The binder studied here covers a surface of strands and loops on a DUF2147 domain-containing protein from Pseudomonadota. This surface mixes aliphatic and aromatic side chains with lysines, arginines and a few acidic residues.

Target sequence: MRAIQTFALLAAILPSLALAQASPVGRWKTIDDETGKVKSIVEITESGGKLRGQVVEILQSDRGPNPTCDKCKGANKDKPIKGMTILWDLVQGGDGWEGGTILDPAKGKTYRSKAKLIDANRLGVSGCVAFICREQVWVRE

The binder is a helical minibinder of 63 residues, with this starting sequence: QYNFDELKERATPDDLEELERFRDDYLRDEAESSFHHHHHHHGGDGDERFISFLFRFIDELEQ

Computed backbone of the complex, before any changes:
Amino acid sequence: MRAIQTFALLAAILPSLALAQASPVGRWKTIDDETGKVKSIVEITESGGKLRGQVVEILQSDRGPNPTCDKCKGANKDKPIKGMTILWDLVQGGDGWEGGTILDPAKGKTYRSKAKLIDANRLGVSGCVAFICREQVWVRE
Amino acid sequence: QYNFDELKERATPDDLEELERFRDDYLRDEAESSFHHHHHHHGGDGDERFISFLFRFIDELEQ
């Protein structure tokens, strides 16, 4: 008589984890494209499904430690760039965020903006005039 | 590089409006800066200066 071996199968229940996805929210280093040095820290926050970016630190400035937006118009004219909102109204769409506005405080000009996470630690931030766009890569602090 | 007429040919109507608004704003700011610095020389075509600005913008993206 041959013995029958019974195999007990242990069902491992693995919870489906909603993995935390990288998000544009947080603190970002802006990089000088020509020197590779960090120019500033921008903090991106989200409220009501919209992203907002505020300059929280100035690390490198040709105009001293407390530069102002001398070329800005309206409420930002001659205001300190530290504390200034430079990115706003980005809403999630497609592979990233779009429909926003970015202010270049060096030129005092605004552009339509979009942004896309390149990876968890690199954010492509673009300013556009019509179909002409320039992307900068911000690096997570 | 494109000149301004070539850009207008490739633009949608909405793109064209945006380009023309941005150009007008650029040229107005340029004129105000020149007045405050007492520059009397306005060399070249204003559209050419605007297009040169845009091409530097594009070239930075390609770098």
């Amino acid at each position: 008589m041959r013995a029958i071996q019974t195999f007990a199968l242990l069902a491992a229940i693995l919870p489906s984890l909603a993995l935390a996805q990288a998000s544009p929210v947080g603190r970002w280093k802006t990089i000088d494209d020509e020197t590779g040095k960090v120019k500033s820290i921008v903090e991106i926050t989200e409220s009501g499904g919209k992203l907002r970016g505020q300059v929280v630190e100035i690390l490198q400035s040709d105009r001293g430690p407390n530069p102002t937006c001398d070329k800005c118009k309206g409420a930002n004219k001659d205001k300190p760039i530290k504390g200034m909102t430079i990115l706003w109204d980005l809403v999630q769409g497609g592979d990233g965020w779009e429909g926003g506005t970015i202010l270049d405080p060096a030129k005092g000009k605004t552009y339509r903006s979009k942004a896309k996470l390149i990876d968890a630690n690199r954010l492509g931030v673009s300013g556009c005039v019509a179909f002409i766009c320039r992307e900068q890569v911000w690096v997570r602090e | 590089q494109y000149n301004f007429d070539e850009l207008k040919e490739r633009a949608t109507p909405d793109d064209l409006e945006e380009l023309e608004r941005f150009r007008d704003d650029y040229l107005r700011d340029e004129a105000e800066s020149s007045f405050h610095h007492h520059h009397h020389h306005h060399g070249g075509d204003g559209d050419e200066r605007f297009i040169s600005f845009l091409f530097r913008f594009i070239d930075e993206l390609e770098q």

All structures and binding outcomes described here are computed rather than measured. Each variant is made from the best design so far and compared with it. At first that is the starting design, which has no reliable placement on the target.

## Variant 1: A11L and E60D

Upon mutations A11L and E60D, the complex is predicted to form less readily. A11L enlarges a loop residue, and E60D shortens an acidic side chain in helix 3. Neither this variant nor the starting design can be docked with confidence, so contacts cannot explain the difference. Both mutations are dropped.

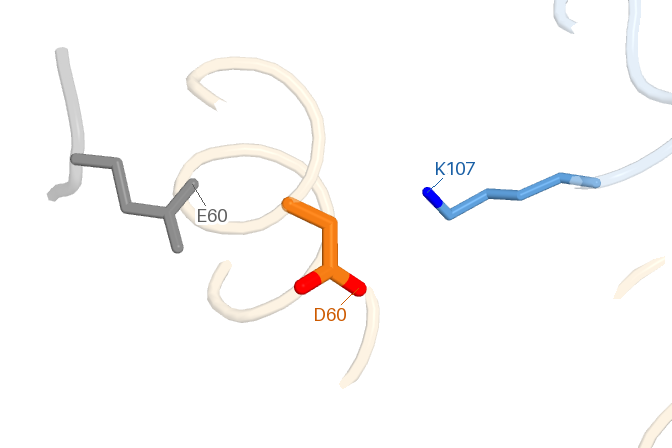
E60D near target K107, with the old binder laid onto the new pose; the old side chain is gray, the new one orange and the target's residues blue. Dashes in these pictures mark polar contacts in a single prediction; a bond that most other predictions lack is treated as absent in the text.

## Variant 2: F57L

The complex formed by the binder bearing F57L is likely far tighter than with the starting design. The binder now takes a defined position, in which L57 of helix 3 rests against target I132. Leucine remains hydrophobic but is smaller and more flexible than phenylalanine, which may let the helix settle against the branched isoleucine. F57L is carried forward.

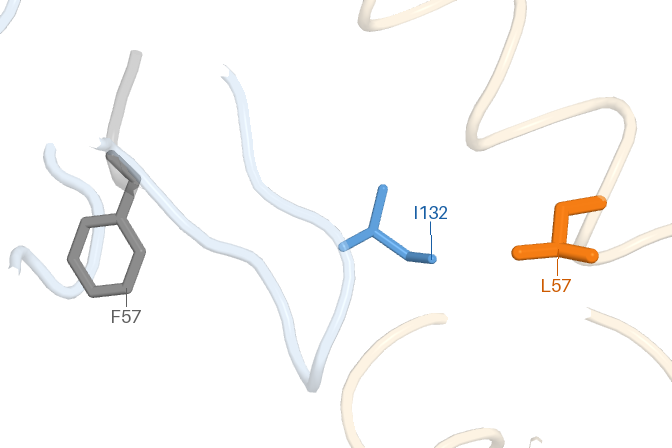
F57L beside target I132, with the old binder laid onto the new pose.

## Variant 3: F22L and D45G

When F22L and D45G are introduced, the modelled complex is much weaker and loses its defined arrangement. Beforehand, F22 in helix 2 lies against target Y111 and V129, while D45 in helix 3 only grazes target E34. Leucine may cover that patch less well than a ring, and glycine may loosen the helix, but their effects cannot be separated. Neither is kept.

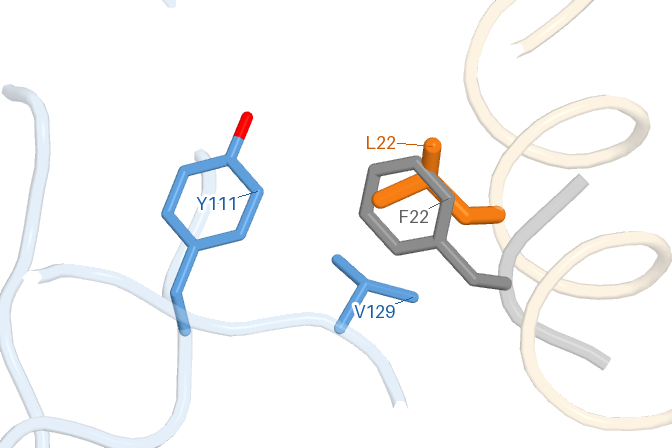
F22L with target Y111 and V129.

## Variant 4: D25N

Upon mutation D25N, the complex is expected to form far less readily. D25, in helix 2, makes only a glancing contact with target K109, yet the binder with asparagine cannot be placed reliably. So light a contact does not explain the size of the loss, although a negative charge may help near the target's lysines. D25 stays.

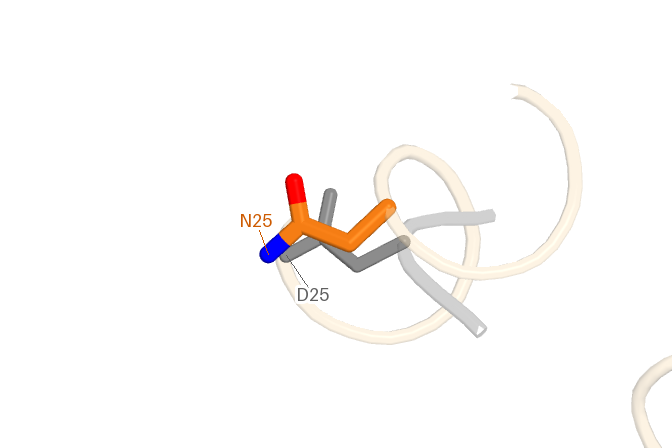
D25N, with no target residue close enough to be drawn.

## Variant 5: Y2L

With Y2L, the complex is likely much looser than with the best design so far. Y2, in the binder's N-terminal loop, has no persistent contact with the target, whereas L2 brushes target F131 and the binder shifts. The tyrosine may support the binder's own structure, but the contacts leave the cause open. The mutation is discarded.

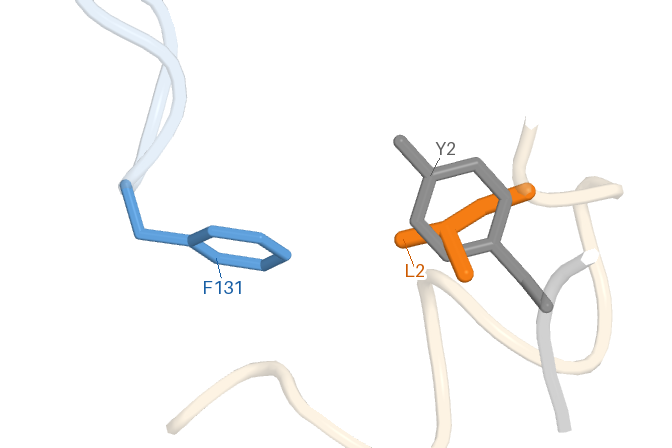
Y2L near target F131, with the old binder superimposed on the new pose.

## Variant 6: F22Y

When F22Y is introduced, the predicted complex is weaker. The ring still sits against target Y111 and V129, and it gains a hydrogen bond to Y111. Elsewhere, however, binder Y26 loses contact with target K109, and binder F50 with target C133. Accommodating the hydroxyl seems to cost more in packing than the new bond returns, and F22 is retained.

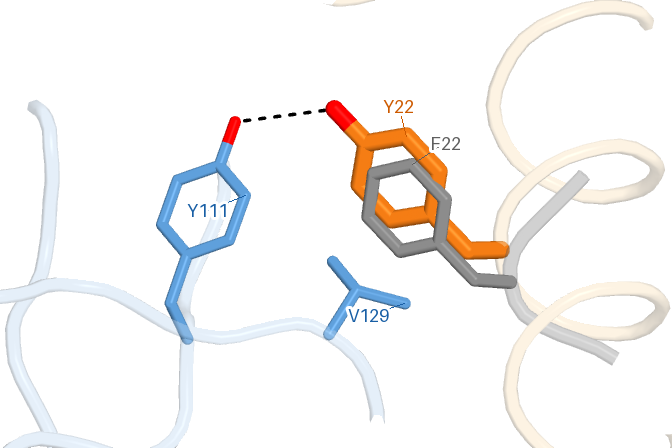
F22Y with target Y111 and V129.

## Variant 7: L57E

Upon mutation L57E, the complex is predicted to form much less readily. In place of leucine's contact with target I132, the glutamate lies against target K107, makes a salt bridge and a backbone hydrogen bond with it, and hydrogen bonds to target Y111.

The binder moves as well. Its F55 now meets target I132 and its I58 meets target Y111 and C128, but its A11 and D15 leave target F131, and its E18 leaves target A130. New polar bonds apparently do not repay the loss of the earlier hydrophobic fit. L57 stays.

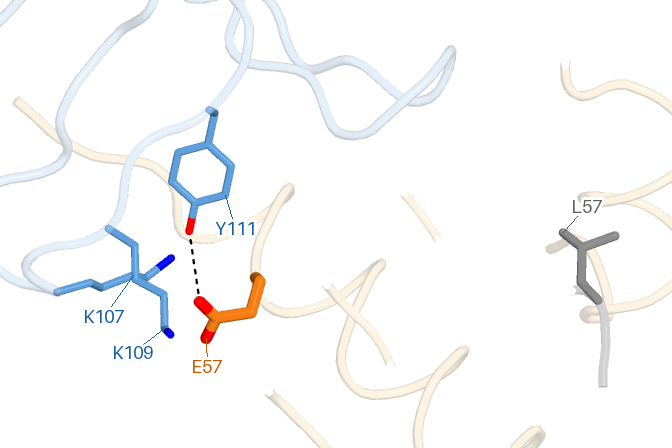
L57E with target K107, K109 and Y111, the old binder laid onto the new pose.

## Variant 8: F50Y

The complex formed by the binder bearing F50Y is likely tighter than with the best design so far. This helix 3 ring keeps its contacts with target I132, C133 and R134, and adds hydrogen bonds to the backbone of target V129 and I132. The gain probably arises because the hydroxyl finds polar partners while the packing survives, in contrast to position 22. F50Y is carried forward with F57L.

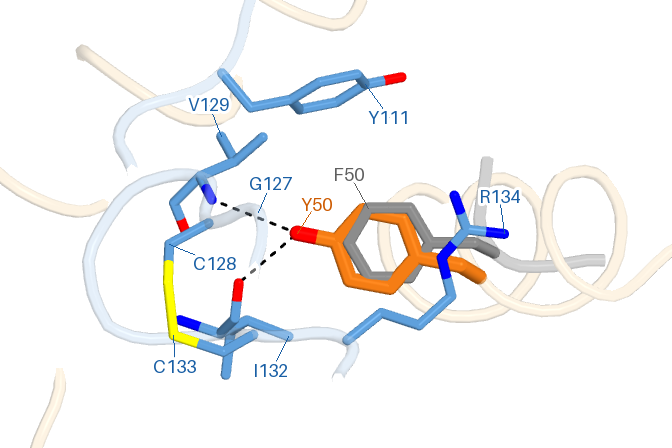
F50Y among target residues including V129, I132, C133 and R134.

## Variant 9: L7K and D47E

When L7K and D47E are introduced, the modelled complex is tighter. In helix 1, K7 lies against target F131 and I132 as leucine does, presumably through the hydrocarbon part of its side chain. In helix 3, the longer E47 keeps the salt bridge to target K107 and gives up the one to R134, while gaining packing against K107 and a hydrogen bond to Y111. It remains near the like charge of target D104.

Binder L19 also gains contact with target I132, and binder E18 loses contact with target V129. Either mutation could account for the improvement, and both join the best design so far.

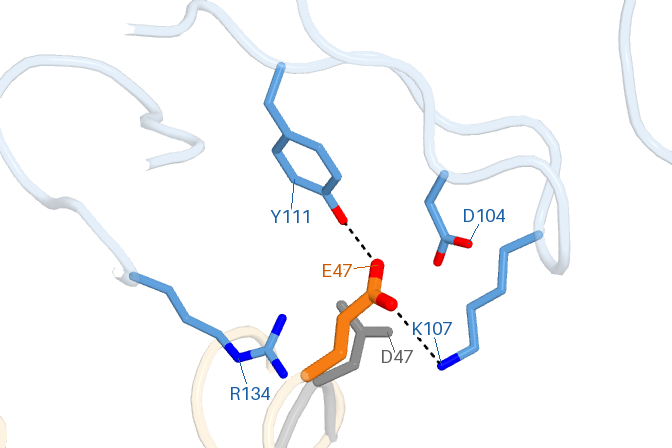
D47E with target D104, K107, Y111 and R134.

## Variant 10: R10Q and S52D

Upon mutations R10Q and S52D, the complex is expected to form less readily. Position 10, in helix 1, touches target F131 with either side chain, and position 52, in helix 3, has no lasting target contact in either form. Binder L19 moves from target I132 to A130. That rearrangement may contribute, but it cannot be traced to one mutation. Both are dropped.

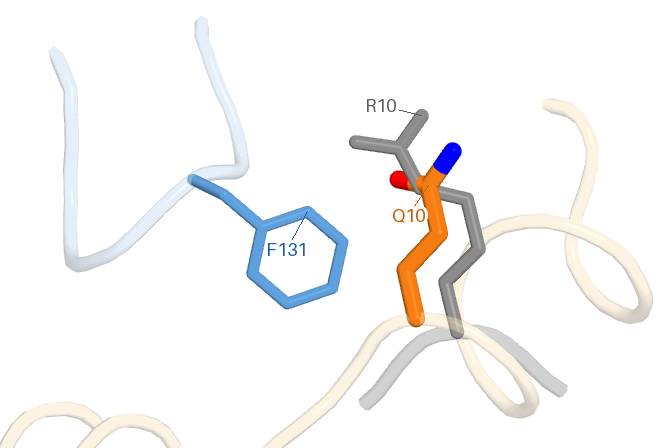
R10Q beside target F131.

## Variant 11: R10Q and G46P

With R10Q and G46P, the complex is likely far looser than with the best design so far. Originally R10 rests on target F131, and G46 in helix 3 skims target D33, E34 and R134; the variant has no dependable placement. Proline could strain the helix or crowd this close approach, though R10Q is never tested alone and may share the cost. Neither is kept.

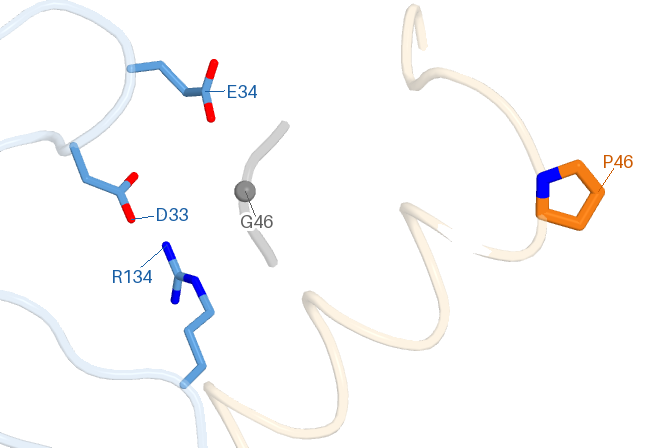
G46P near target D33, E34 and R134, with the variant laid onto the earlier design's pose.

## Variant 12: Y26V and L54K

When Y26V and L54K are introduced, the predicted complex is much weaker, and its geometry becomes uncertain. In the best design so far, Y26 of helix 2 lies against target K109, and L54 of helix 3 against target V129 and I132. Valine may be too short to reach K109, and lysine would bring a charge onto a nonpolar patch. Either could be responsible, and both are discarded.

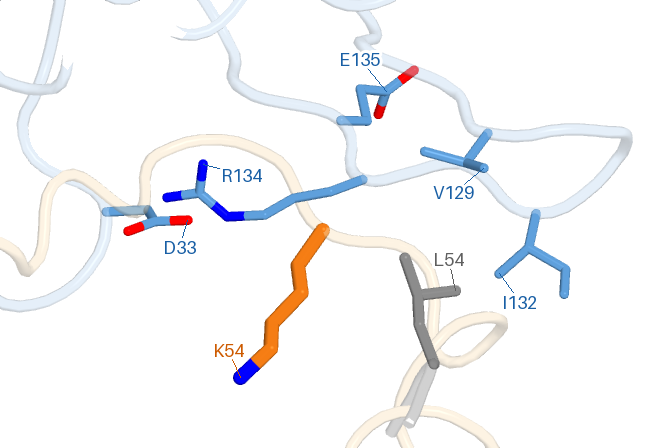
L54K among target residues including V129, I132 and R134, with the variant laid onto the earlier design's pose.

## Variant 13: D25E

Upon mutation D25E, the complex is predicted to form about as readily as before. At this stage D25 has no consistent target contact, and the longer glutamate just reaches target K73. Taken with the large loss for D25N on an earlier design, this suggests that charge matters more than length here. The design keeps D25.

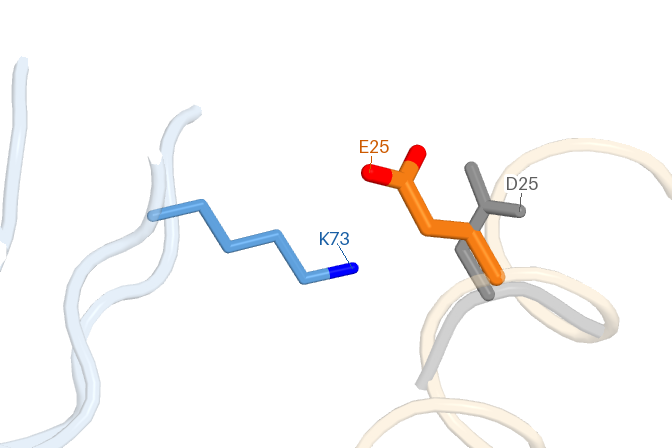
D25E near target K73.

## Variant 14: L19R

The complex formed by the binder bearing L19R is likely much looser than with the best design so far. L19, in helix 2, nestles against target V129 and I132, whereas the arginine variant finds no clear binding position. A long, charged side chain probably cannot be buried against these hydrocarbon groups, which offer it no polar partner. L19 stays.

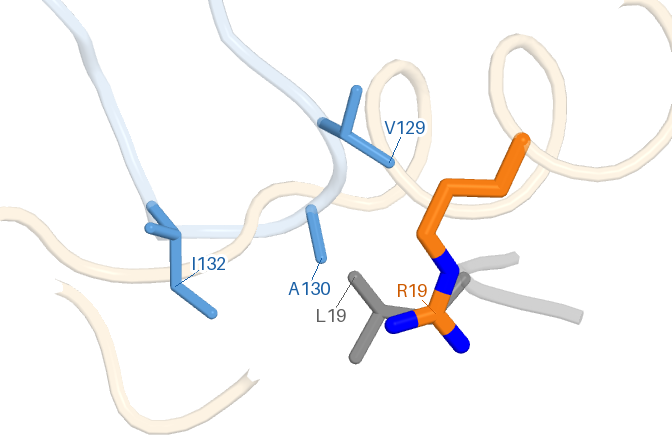
L19R with target V129, A130 and I132, the variant superimposed on the earlier design's pose.

## Variant 15: R49Q

When R49Q is introduced, the computed strength of the complex is essentially unchanged. R49, in helix 3, forms a salt bridge with target E34 that glutamine cannot keep. Binder D45 also comes near the like charge of target E34, and binder E47 stops packing against target K107. The R49 bridge therefore seems to add little, as is common for ion pairs that compete with water. The mutation is not adopted.

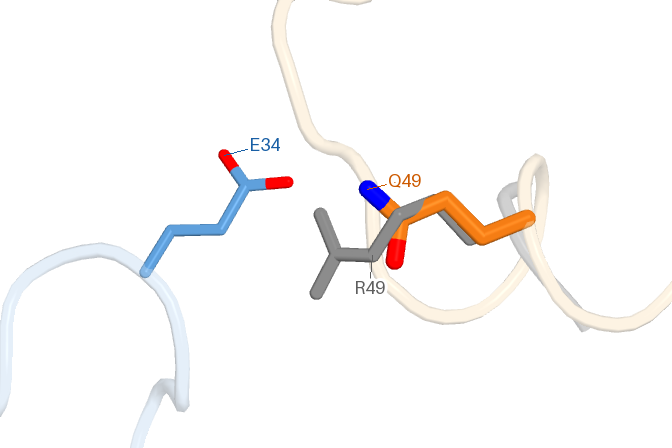
R49Q with target E34.

## Variant 16: H42N

Upon mutation H42N, the complex is expected to form about as readily. Position 42 lies in the binder loop before helix 3, where neither histidine nor asparagine holds a contact with the target. This probably explains why the exchange matters so little. H42 remains.

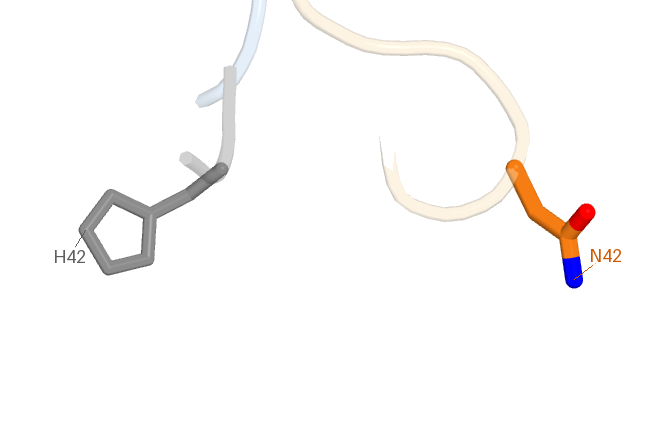
H42N, with the old binder laid onto the new pose and no target residue near enough to be drawn.

## Variant 17: E18D

With E18D, the complex is likely about as tight as with the best design so far. E18, in helix 2, forms a salt bridge with target R112, touches target A130 and hydrogen bonds to its backbone. The shorter aspartate only grazes target V129 and A130. These polar bonds appear dispensable, perhaps because forming them requires giving up similar bonds to water. E18 is left in place.

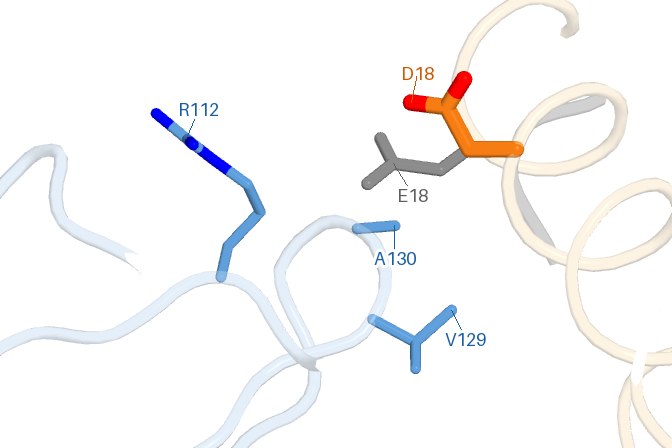
E18D with target R112, V129 and A130.

## Variant 18: Y50I

When Y50I is introduced, the modelled complex is far weaker. Tyrosine contacts target Y111, I132, C133 and R134 and hydrogen bonds to the backbone of V129 and I132; isoleucine retains only the R134 contact. Binder L19 also leaves target I132, and binder E47 no longer lies against target K107.

New contacts from binder Y2 to target I132 and C133, and from binder E18 to target V129, do not compensate. The site seems to favor both the reach of a ring and its hydroxyl. Y50 stays.

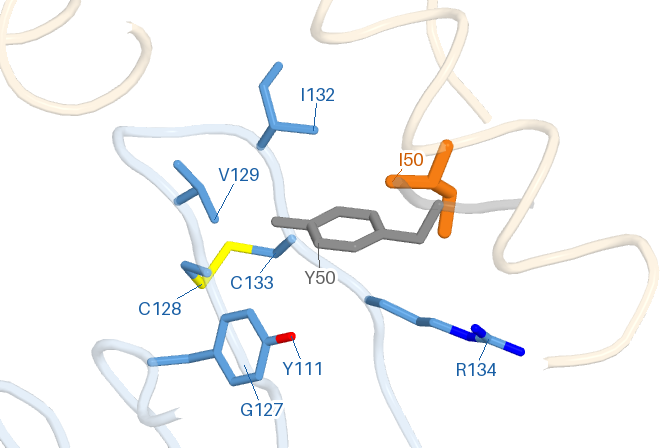
Y50I among target residues including Y111, V129, I132, C133 and R134.

## Variant 19: G43P

Upon mutation G43P, the complex is predicted to form about as readily as before. Neither residue at this loop position engages the target steadily, and the loop appears to tolerate a stiffer backbone. The salt bridge between binder E18 and target R112 disappears without evident cost, in agreement with E18D. G43P is not carried forward.

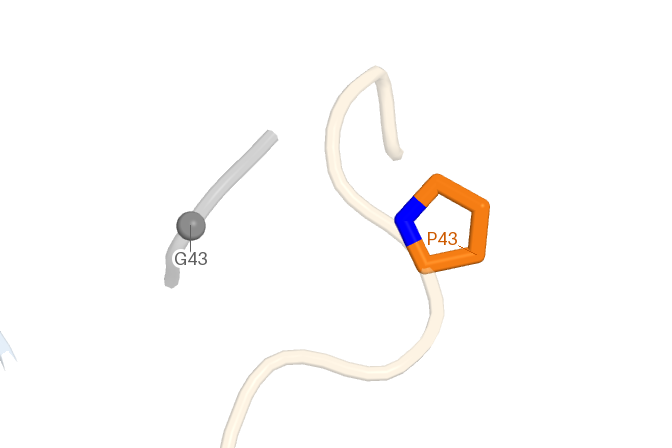
G43P, with the old binder laid onto the new pose and no target residue close enough to be shown.

## The final design and the target's preferences

The best design overall is variant 9, which carries L7K, D47E, F50Y and F57L. It is predicted to bind far better than the starting design, through a confidently modelled interface.

Final sequence: QYNFDEKKERATPDDLEELERFRDDYLRDEAESSFHHHHHHHGGDGEERYISFLFRLIDELEQ

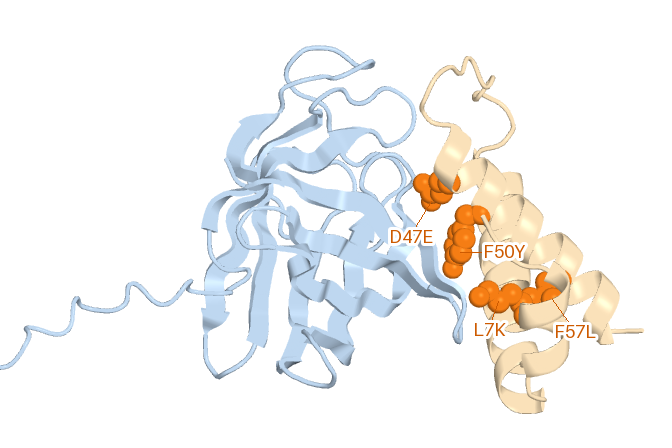
The whole final complex, with the target pale blue, the binder pale orange and the side chains that differ from the start as orange spheres.

The predictions favor a binder that surrounds the target's hydrophobic stretch from V129 to I132. Binder L19, L54 and L57 supply aliphatic contacts, F53 adds a ring against target I132, and binder K7, R10, A11 and D15 gather around target F131. Leucine is preferred at position 57, and two aromatic positions have distinct needs. Position 22 favors phenylalanine over tyrosine against target Y111 and V129, whereas position 50 favors tyrosine, which can bond to the target's backbone.

Around this core, acidic binder residues face the target's lysines: E47 pairs with target K107, and D29 with target K73 and K109. Either acid serves at position 25. The salt bridges from binder E18 and R49 appear optional, and loop positions 42 and 43 tolerate the mutations tried.

The predictions disfavor charged replacements for the leucines at 19 and 57, loss of the ring at 50, a neutral amide at 25 and leucine in place of Y2. Lysine at 54 and proline at 46 are also suspect, although each is seen only alongside another mutation. Above all, they favor adding a polar bond only where the hydrophobic packing is preserved.